# Reviewing a minibinder against a Bacteroidota cupin

A proline in a loop, just beyond a valine-bearing strand, marks this site on a cupin type-2 domain-containing protein from Bacteroidota. Other nonpolar residues and several glutamates lie around it.

Target sequence: MSSNSFLRLKEDILEKELVPGFNARLIHTDEVTIGHVQAQKGSVLPEHQHPHQQVTNVISGKLSMTVDGKTKICEAGDAVVIPGNTPHSAEALTDCYLIDVFHPVREDYK

Starting binder, a helical minibinder of 73 residues: NQDAEDARRAKKAIVEFRAEIARIQAMTDPEEKKAAARDLFRRVFAAYQRYGKKNPRARRILLREFRILFKLL

Folding the sequences together gives this model.
């Protein structure tokens, strides 16, 4: 499994509950963590920060993102760039599917 | 009216959550503390969904409680 370049999310990667309503399947390399995130309508990822740079890509749904006190409603095709150590939060206005990219690796997610 | 009653229920819930947070923060077993924090997070989330849209004060307090509990997860 770990020596295989080919991953099948549902079969090879366990789902991790970040908070109630935000569930992620996490892929870790030597350099990055990629999170495939399902967010339930109405769920909140509370304001927090981490040293890792982050790009949140909205694949489907509507997500209210707050970054450094500025709030935008993001939709499919939108991306949010969050510099390291920048406070941010999210609220799912619908069910959402997101792809989060972190650099460096989120060791705390392992 | 319903808005006034909801404001009273929100205030009562917030007082109860504050006490629960203090209890959880005083726990010494890390696994019990995490489990209790996750359970309370779900209850705060339910209150947020029910009261947060029409009550800005409750919304702000509940969001703070989310942040406190998130650090315990």
């Amino acid at each position: 499994m770990s020596s295989n370049s080919f991953l099948r999310l549902k079969e090879d990667i366990l789902e991790k509950e970040l908070v109630p309503g935000f569930n992620a399947r996490l892929i870790h390399t030597d350099e990055v963590t990629i999170g495939h995130v399902q967010a339930q309508k109405g769920s909140v990822l509370p304001e927090h920060q981490h040293p890792h740079q982050q790009v949140t890509n909205v694949i489907s749904g509507k997500l209210s993102m707050t970054v450094d006190g500025k709030t935008k409603i993001c939709e499919a095709g939108d991306a949010v760039v969050i510099p390291g150590n920048t406070p941010h939060s999210a609220e799912a206005l619908t069910d959402c599917y997101l792809i989060d990219v972190f650099h460096p690796v989120r060791e705390d997610y392992k | 009216n319903q808005d006034a009653e909801d404001a009273r229920r929100a205030k009562k819930a917030i007082v109860e959550f504050r006490a629960e947070i203090a209890r959880i923060q005083a726990m010494t077993d890390p696994e019990e503390k995490k489990a209790a924090a996750r359970d309370l997070f779900r209850r705060v989330f339910a209150a947020y969904q029910r009261y947060g849209k029409k009550n800005p004060r409750a919304r702000r307090i509940l969001l703070r409680e989310f942040r406190i509990l998130f650090k315990l997860l």

All structures and outcomes here were computed, and none was measured in an experiment. Each variant was built on the best design so far, called the template, and compared with it. Changes always refer to binder residues.

## 1. F66H

F66, on the binder's third helix, lay against target V44 and P46. The F66H variant's affinity was estimated to be lower than the template's. No reliable binding mode emerged; a polar imidazole probably suited these nonpolar neighbours less well than a phenyl ring.

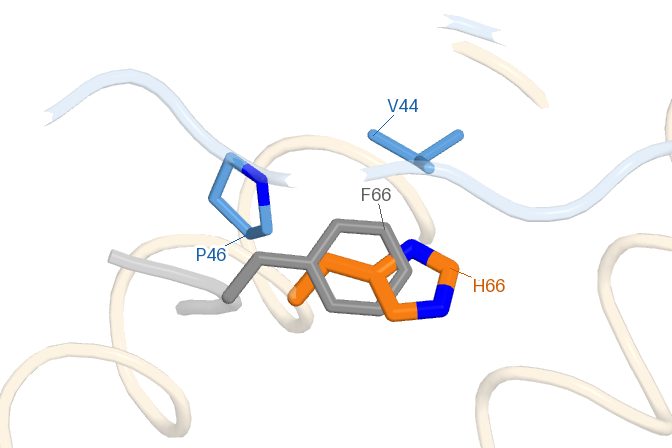
F66H beside target V44 and P46, with the old side chain gray, the new one orange and the target's residues blue. Dashes in these pictures mark polar contacts in a single prediction; some don't hold up in repeat predictions, and the text doesn't count them.

## 2. Y48K

Y48, on the second helix, touched target V44 and E91 and hydrogen-bonded to the latter. Lysine here helped predicted binding, and this variant became the template.

K48 formed a salt bridge with E91 and a hydrogen bond to the target's G42 backbone while still touching V44. Binder F45 also reached target Q40 and binder Q49 engaged target K41 and G42, although binder R67 left target E47. Lysine likely fitted because its hydrocarbon stem could cover the valine while its charged tip met the glutamate.

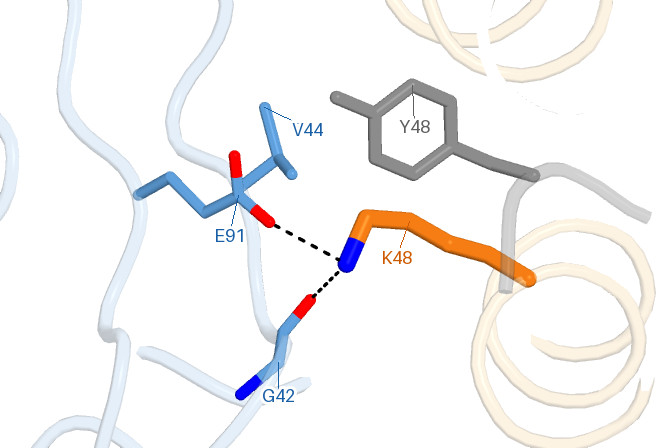
Y48K with target G42, V44 and E91.

## 3. K48Y and F70V

Consider K48Y with F70V. K48 linked target G42, V44 and E91, while F70, on the third helix, covered target V19, L45, P46 and H48. The pair was predicted to hurt binding severely, and its placement was uncertain. Tyrosine at 48 had supported an interface in the starting design, so suspicion fell on the short, branched valine as well as on the lost lysine.

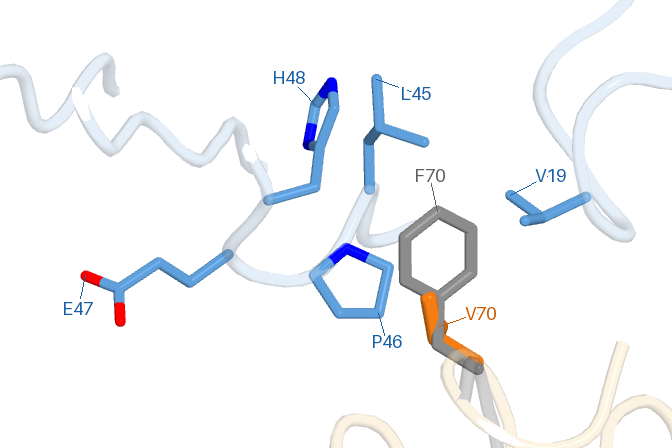
F70V laid onto the template's pose, near target V19, L45, P46, E47 and H48.

## 4. F66L

In this template, F66 rested on target V44. The F66L variant's affinity was estimated to be lower. L66 only grazed target P46, binder F45 lost target Q40, and binder Q49 lost its hydrogen bond to the target's K41 backbone. With the surrounding residues unchanged, leucine apparently could not fill the ring's space.

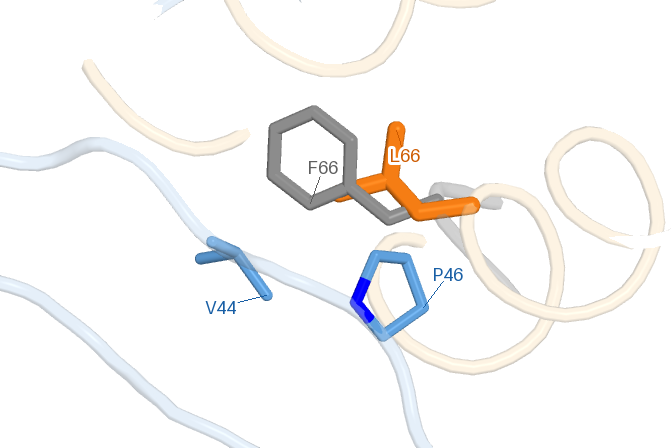
F66L with target V44 and P46.

## 5. I61T

I61, on the third helix, had no consistent contact with the target. Threonine neither helped nor hurt predicted binding appreciably. It stayed clear of the target too, and the template kept isoleucine.

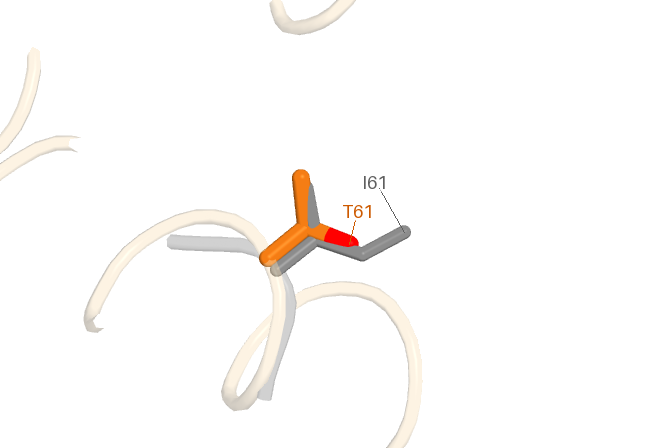
I61T, with no target residue near enough to draw.

## 6. F45L and F66L

Next came F45L with F66L. F45, on the second helix, lay along target Q40, G42 and S43, and F66 touched target V44. The pair was predicted to help binding greatly, and both leucines entered the template.

L45 settled against S43 and V44, L66 held V44, and binder R67 regained target E47. The hydrogen bonds from binder K48 and Q49 to the target backbone disappeared. Since F66L alone had been unfavorable, F45L made the difference in this background, perhaps by letting both helices seat better around V44. F45L was never tested alone.

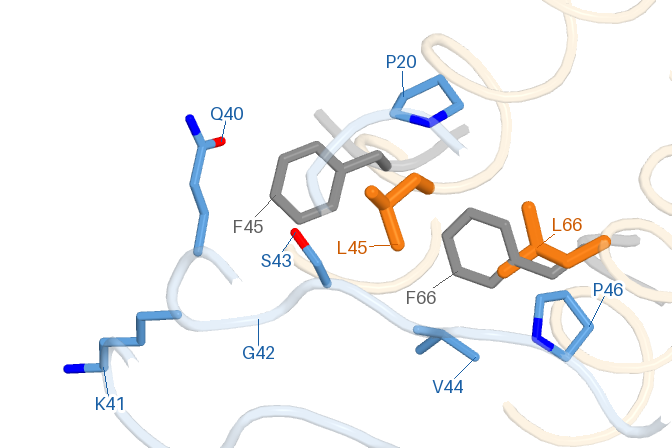
F45L and F66L among target P20, Q40, K41, G42, S43, V44 and P46.

## 7. F41V and L45A

F41, on the second helix, spanned target V19, P20 and P46, and L45 covered target S43 and V44. Affinity with F41V and L45A was estimated to be far below the template's, with no dependable docking. Shrinking both probably hollowed out the nonpolar interface, though their separate costs remained unknown.

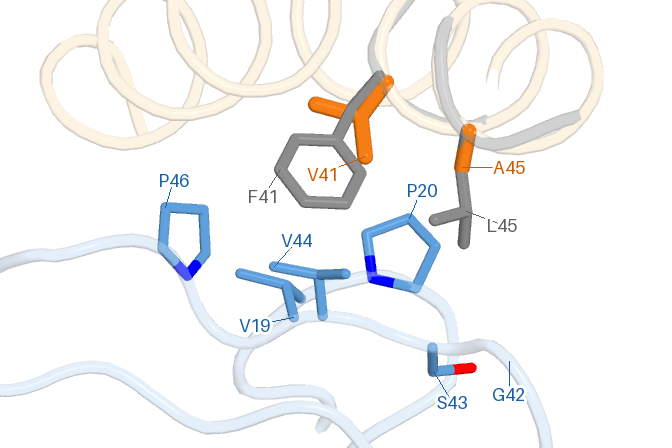
F41V and L45A laid onto the template's pose, near target V19, P20, G42, S43, V44 and P46.

## 8. R9E

R9 sat on the first helix, without lasting target contact. Reversing its charge left predicted binding about the same. E9 was likewise outside the interface, which probably explained the tolerance, and it was not retained.

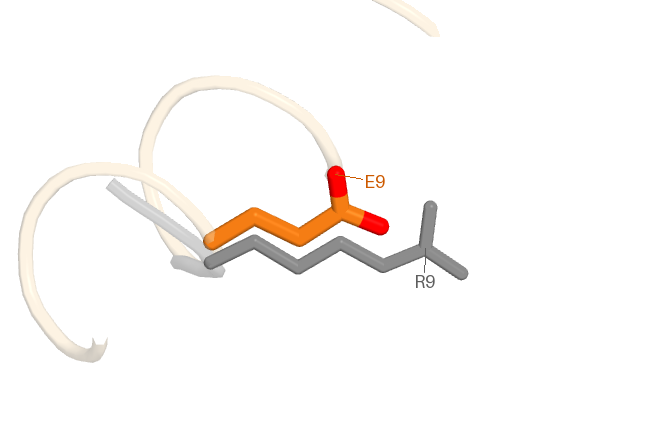
R9E, with no target residue in drawing range.

## 9. R42E and K48R

Take R42E with K48R. R42, on the second helix, formed a salt bridge with target E17 and touched P20; K48 paired with target E91 and touched V44. Together, the changes were predicted to weaken binding sharply.

E42 kept P20 but lost the salt bridge. R48 still paired with E91 but left V44, as did binder L63. Repulsion between E42 and E17 was a plausible cause, but poorer coverage of V44 may also have contributed.

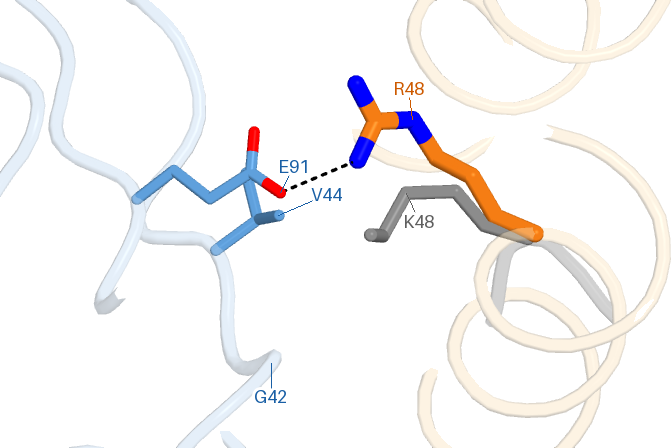
K48R with target G42, V44 and E91.

## 10. R42Q and L63S

R42 engaged target E17 and P20, while L63, on the third helix, leaned on target V44. The affinity of the variant carrying R42Q and L63S was estimated to be much lower than the template's, and no trustworthy complex was found. Glutamine lacked the charge for a salt bridge, and serine was small and polar beside the valine; either could have mattered.

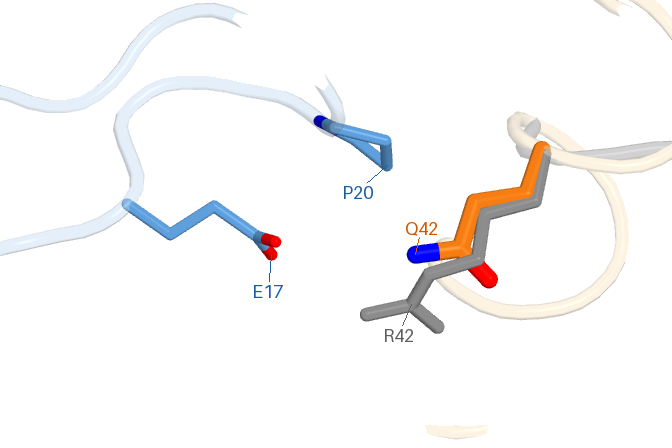
R42Q laid onto the template's pose, beside target E17 and P20.

## 11. L63A and L66P

L63 and L66 both pressed against target V44. Replacing them with alanine and proline, respectively, badly hurt predicted binding and left the binder's position unresolved. Both changes removed nonpolar bulk, and proline, which lacks a backbone amide hydrogen, may also have distorted the third helix.

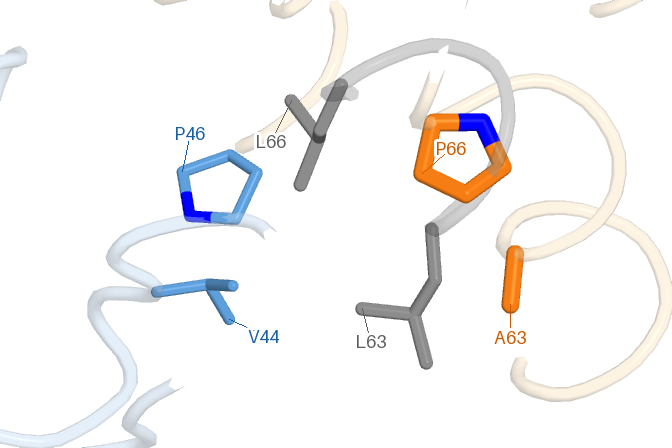
L66P and L63A laid onto the template's pose, near target V44 and P46.

## 12. R38Y and L45Y

Now consider R38Y with L45Y. R38, on the second helix, formed a salt bridge with target E17, and L45 touched target S43 and V44. Binding was predicted to suffer heavily, with no convincing arrangement of the partners. Y38 could not supply the positive charge, and Y45 may have crowded a spot where leucine had suited the design better than phenylalanine. Neither effect was isolated.

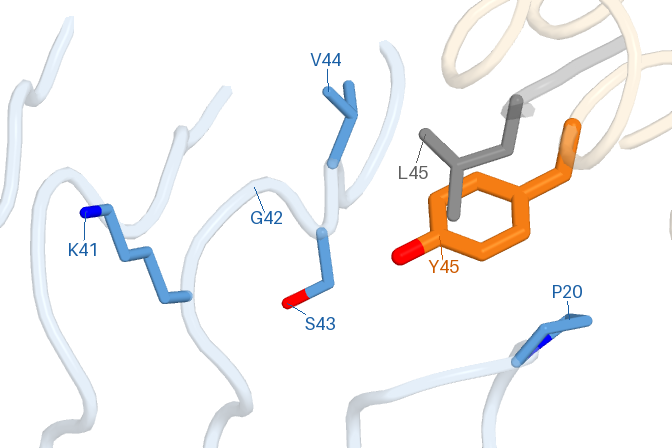
L45Y with target P20, K41, G42, S43 and V44.

## 13. F41R and Q49L

F41 covered target V19, P20 and P46, and Q49, on the second helix, touched target G42. With F41R and Q49L, estimated affinity fell far below the template's, and the binding mode was uncertain. A charge on that nonpolar patch was probably costly, although leucine at 49 also gave up any side-chain hydrogen bonding.

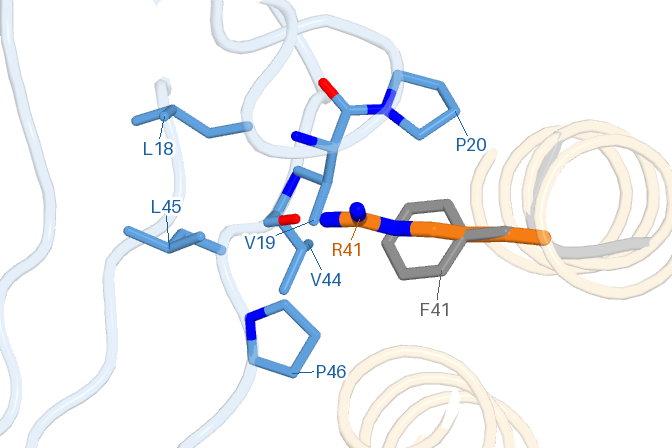
F41R laid onto the template's pose, near target L18, V19, P20, V44, L45 and P46.

## 14. N55D

N55 lay in a binder loop and made no persistent target contact. Aspartate made little difference to predicted binding. Its added charge had no steady partner on the target either, and the template was unchanged.

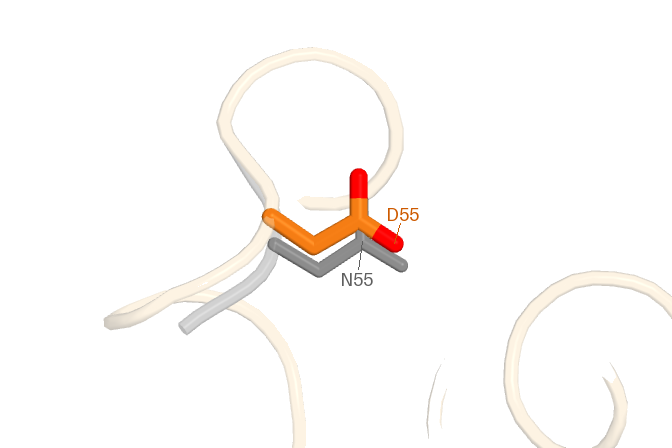
N55D, with no target residue close enough to show.

## 15. L63A and F70A

Take L63A with F70A. L63 touched target V44, and F70 spread across target V19, L45, P46 and H48. The two alanines were predicted to hurt binding.

A63 lost contact and A70 reached only P46. Binder L45 left target S43 and binder K48 left V44 and E91, while binder R38 added packing against target E17. Losing bulk on the third helix seemingly shifted the whole interface. The contacts did not explain why this variant kept a defined placement when the one with F70V had not.

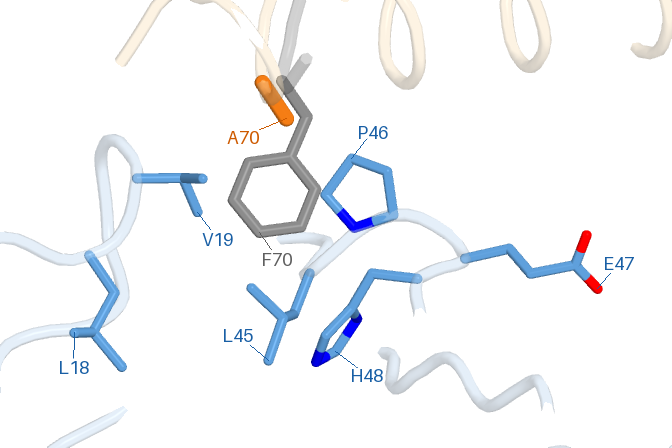
F70A with target L18, V19, L45, P46, E47 and H48.

## 16. K54A

K54, another loop residue, did not regularly touch the target. The K54A variant's affinity was estimated to be close to the template's. Alanine also stayed out of the interface and was not carried forward.

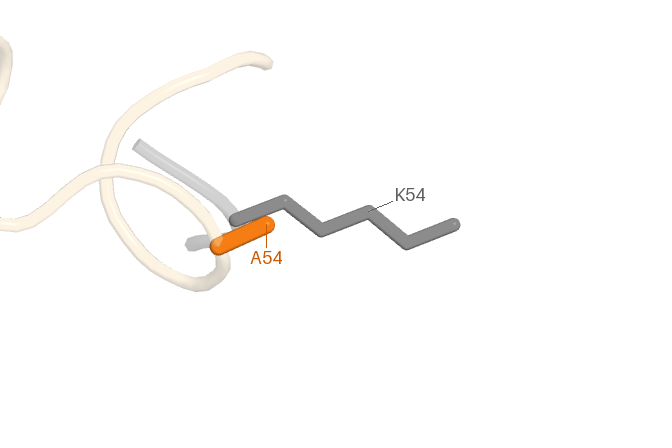
K54A, with no target residue nearby to draw.

## 17. E32A and Q49N

E32, on the second helix, had no stable target contact, while Q49 rested against target G42. E32A with Q49N helped predicted binding, and both changes were kept.

A32 remained outside the interface. N49 still touched G42 and added a hydrogen bond to its backbone, suggesting that the shorter side chain positioned its amide better. A contribution from E32A could not be excluded.

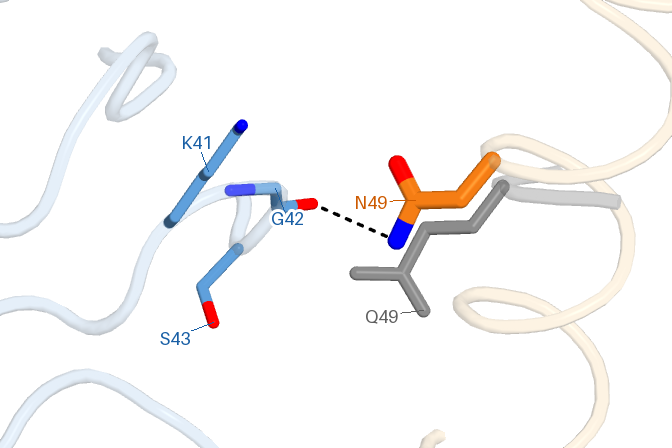
Q49N with target K41, G42 and S43.

## The resulting design

That last variant was the best overall. It carried E32A, F45L, Y48K, Q49N and F66L, had a confidently modelled interface, and was predicted to bind far better than the starting design.

Final binder: NQDAEDARRAKKAIVEFRAEIARIQAMTDPEAKKAAARDLFRRVLAAKNRYGKKNPRARRILLRELRILFKLL

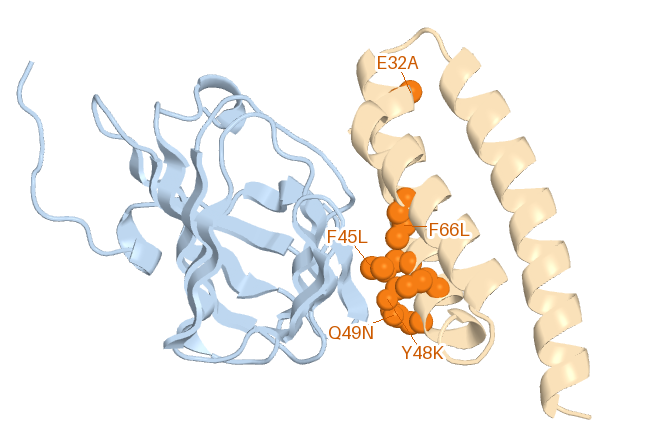
The final complex, with the target pale blue, the binder pale orange and side chains that differ from the start as orange spheres.

## What this target wants

The predictions favored a nonpolar center on the binder's second and third helices. F41 covered target V19, P20 and P46, while F70 covered V19, L45, P46 and H48. Binder leucines at 45, 63 and 66 surrounded target V44, with L66 favored only alongside L45.

Around that center, the favored design met the target's glutamates with positive side chains: R38 and R42 at E17, K48 and R59 at E91, and R67 at E47. R59 and R67 were never varied. Binder K48 also touched V44, and both it and N49 hydrogen-bonded to the target's G42 backbone. Single changes at binder positions 9, 54, 55 and 61 mattered little.

The predictions argued against small, polar or charged replacements in the center, tyrosine at 45, proline in the third helix, and loss of positive charge facing E17. Most of those warnings came from paired changes, so they applied more firmly to the combinations than to any one residue.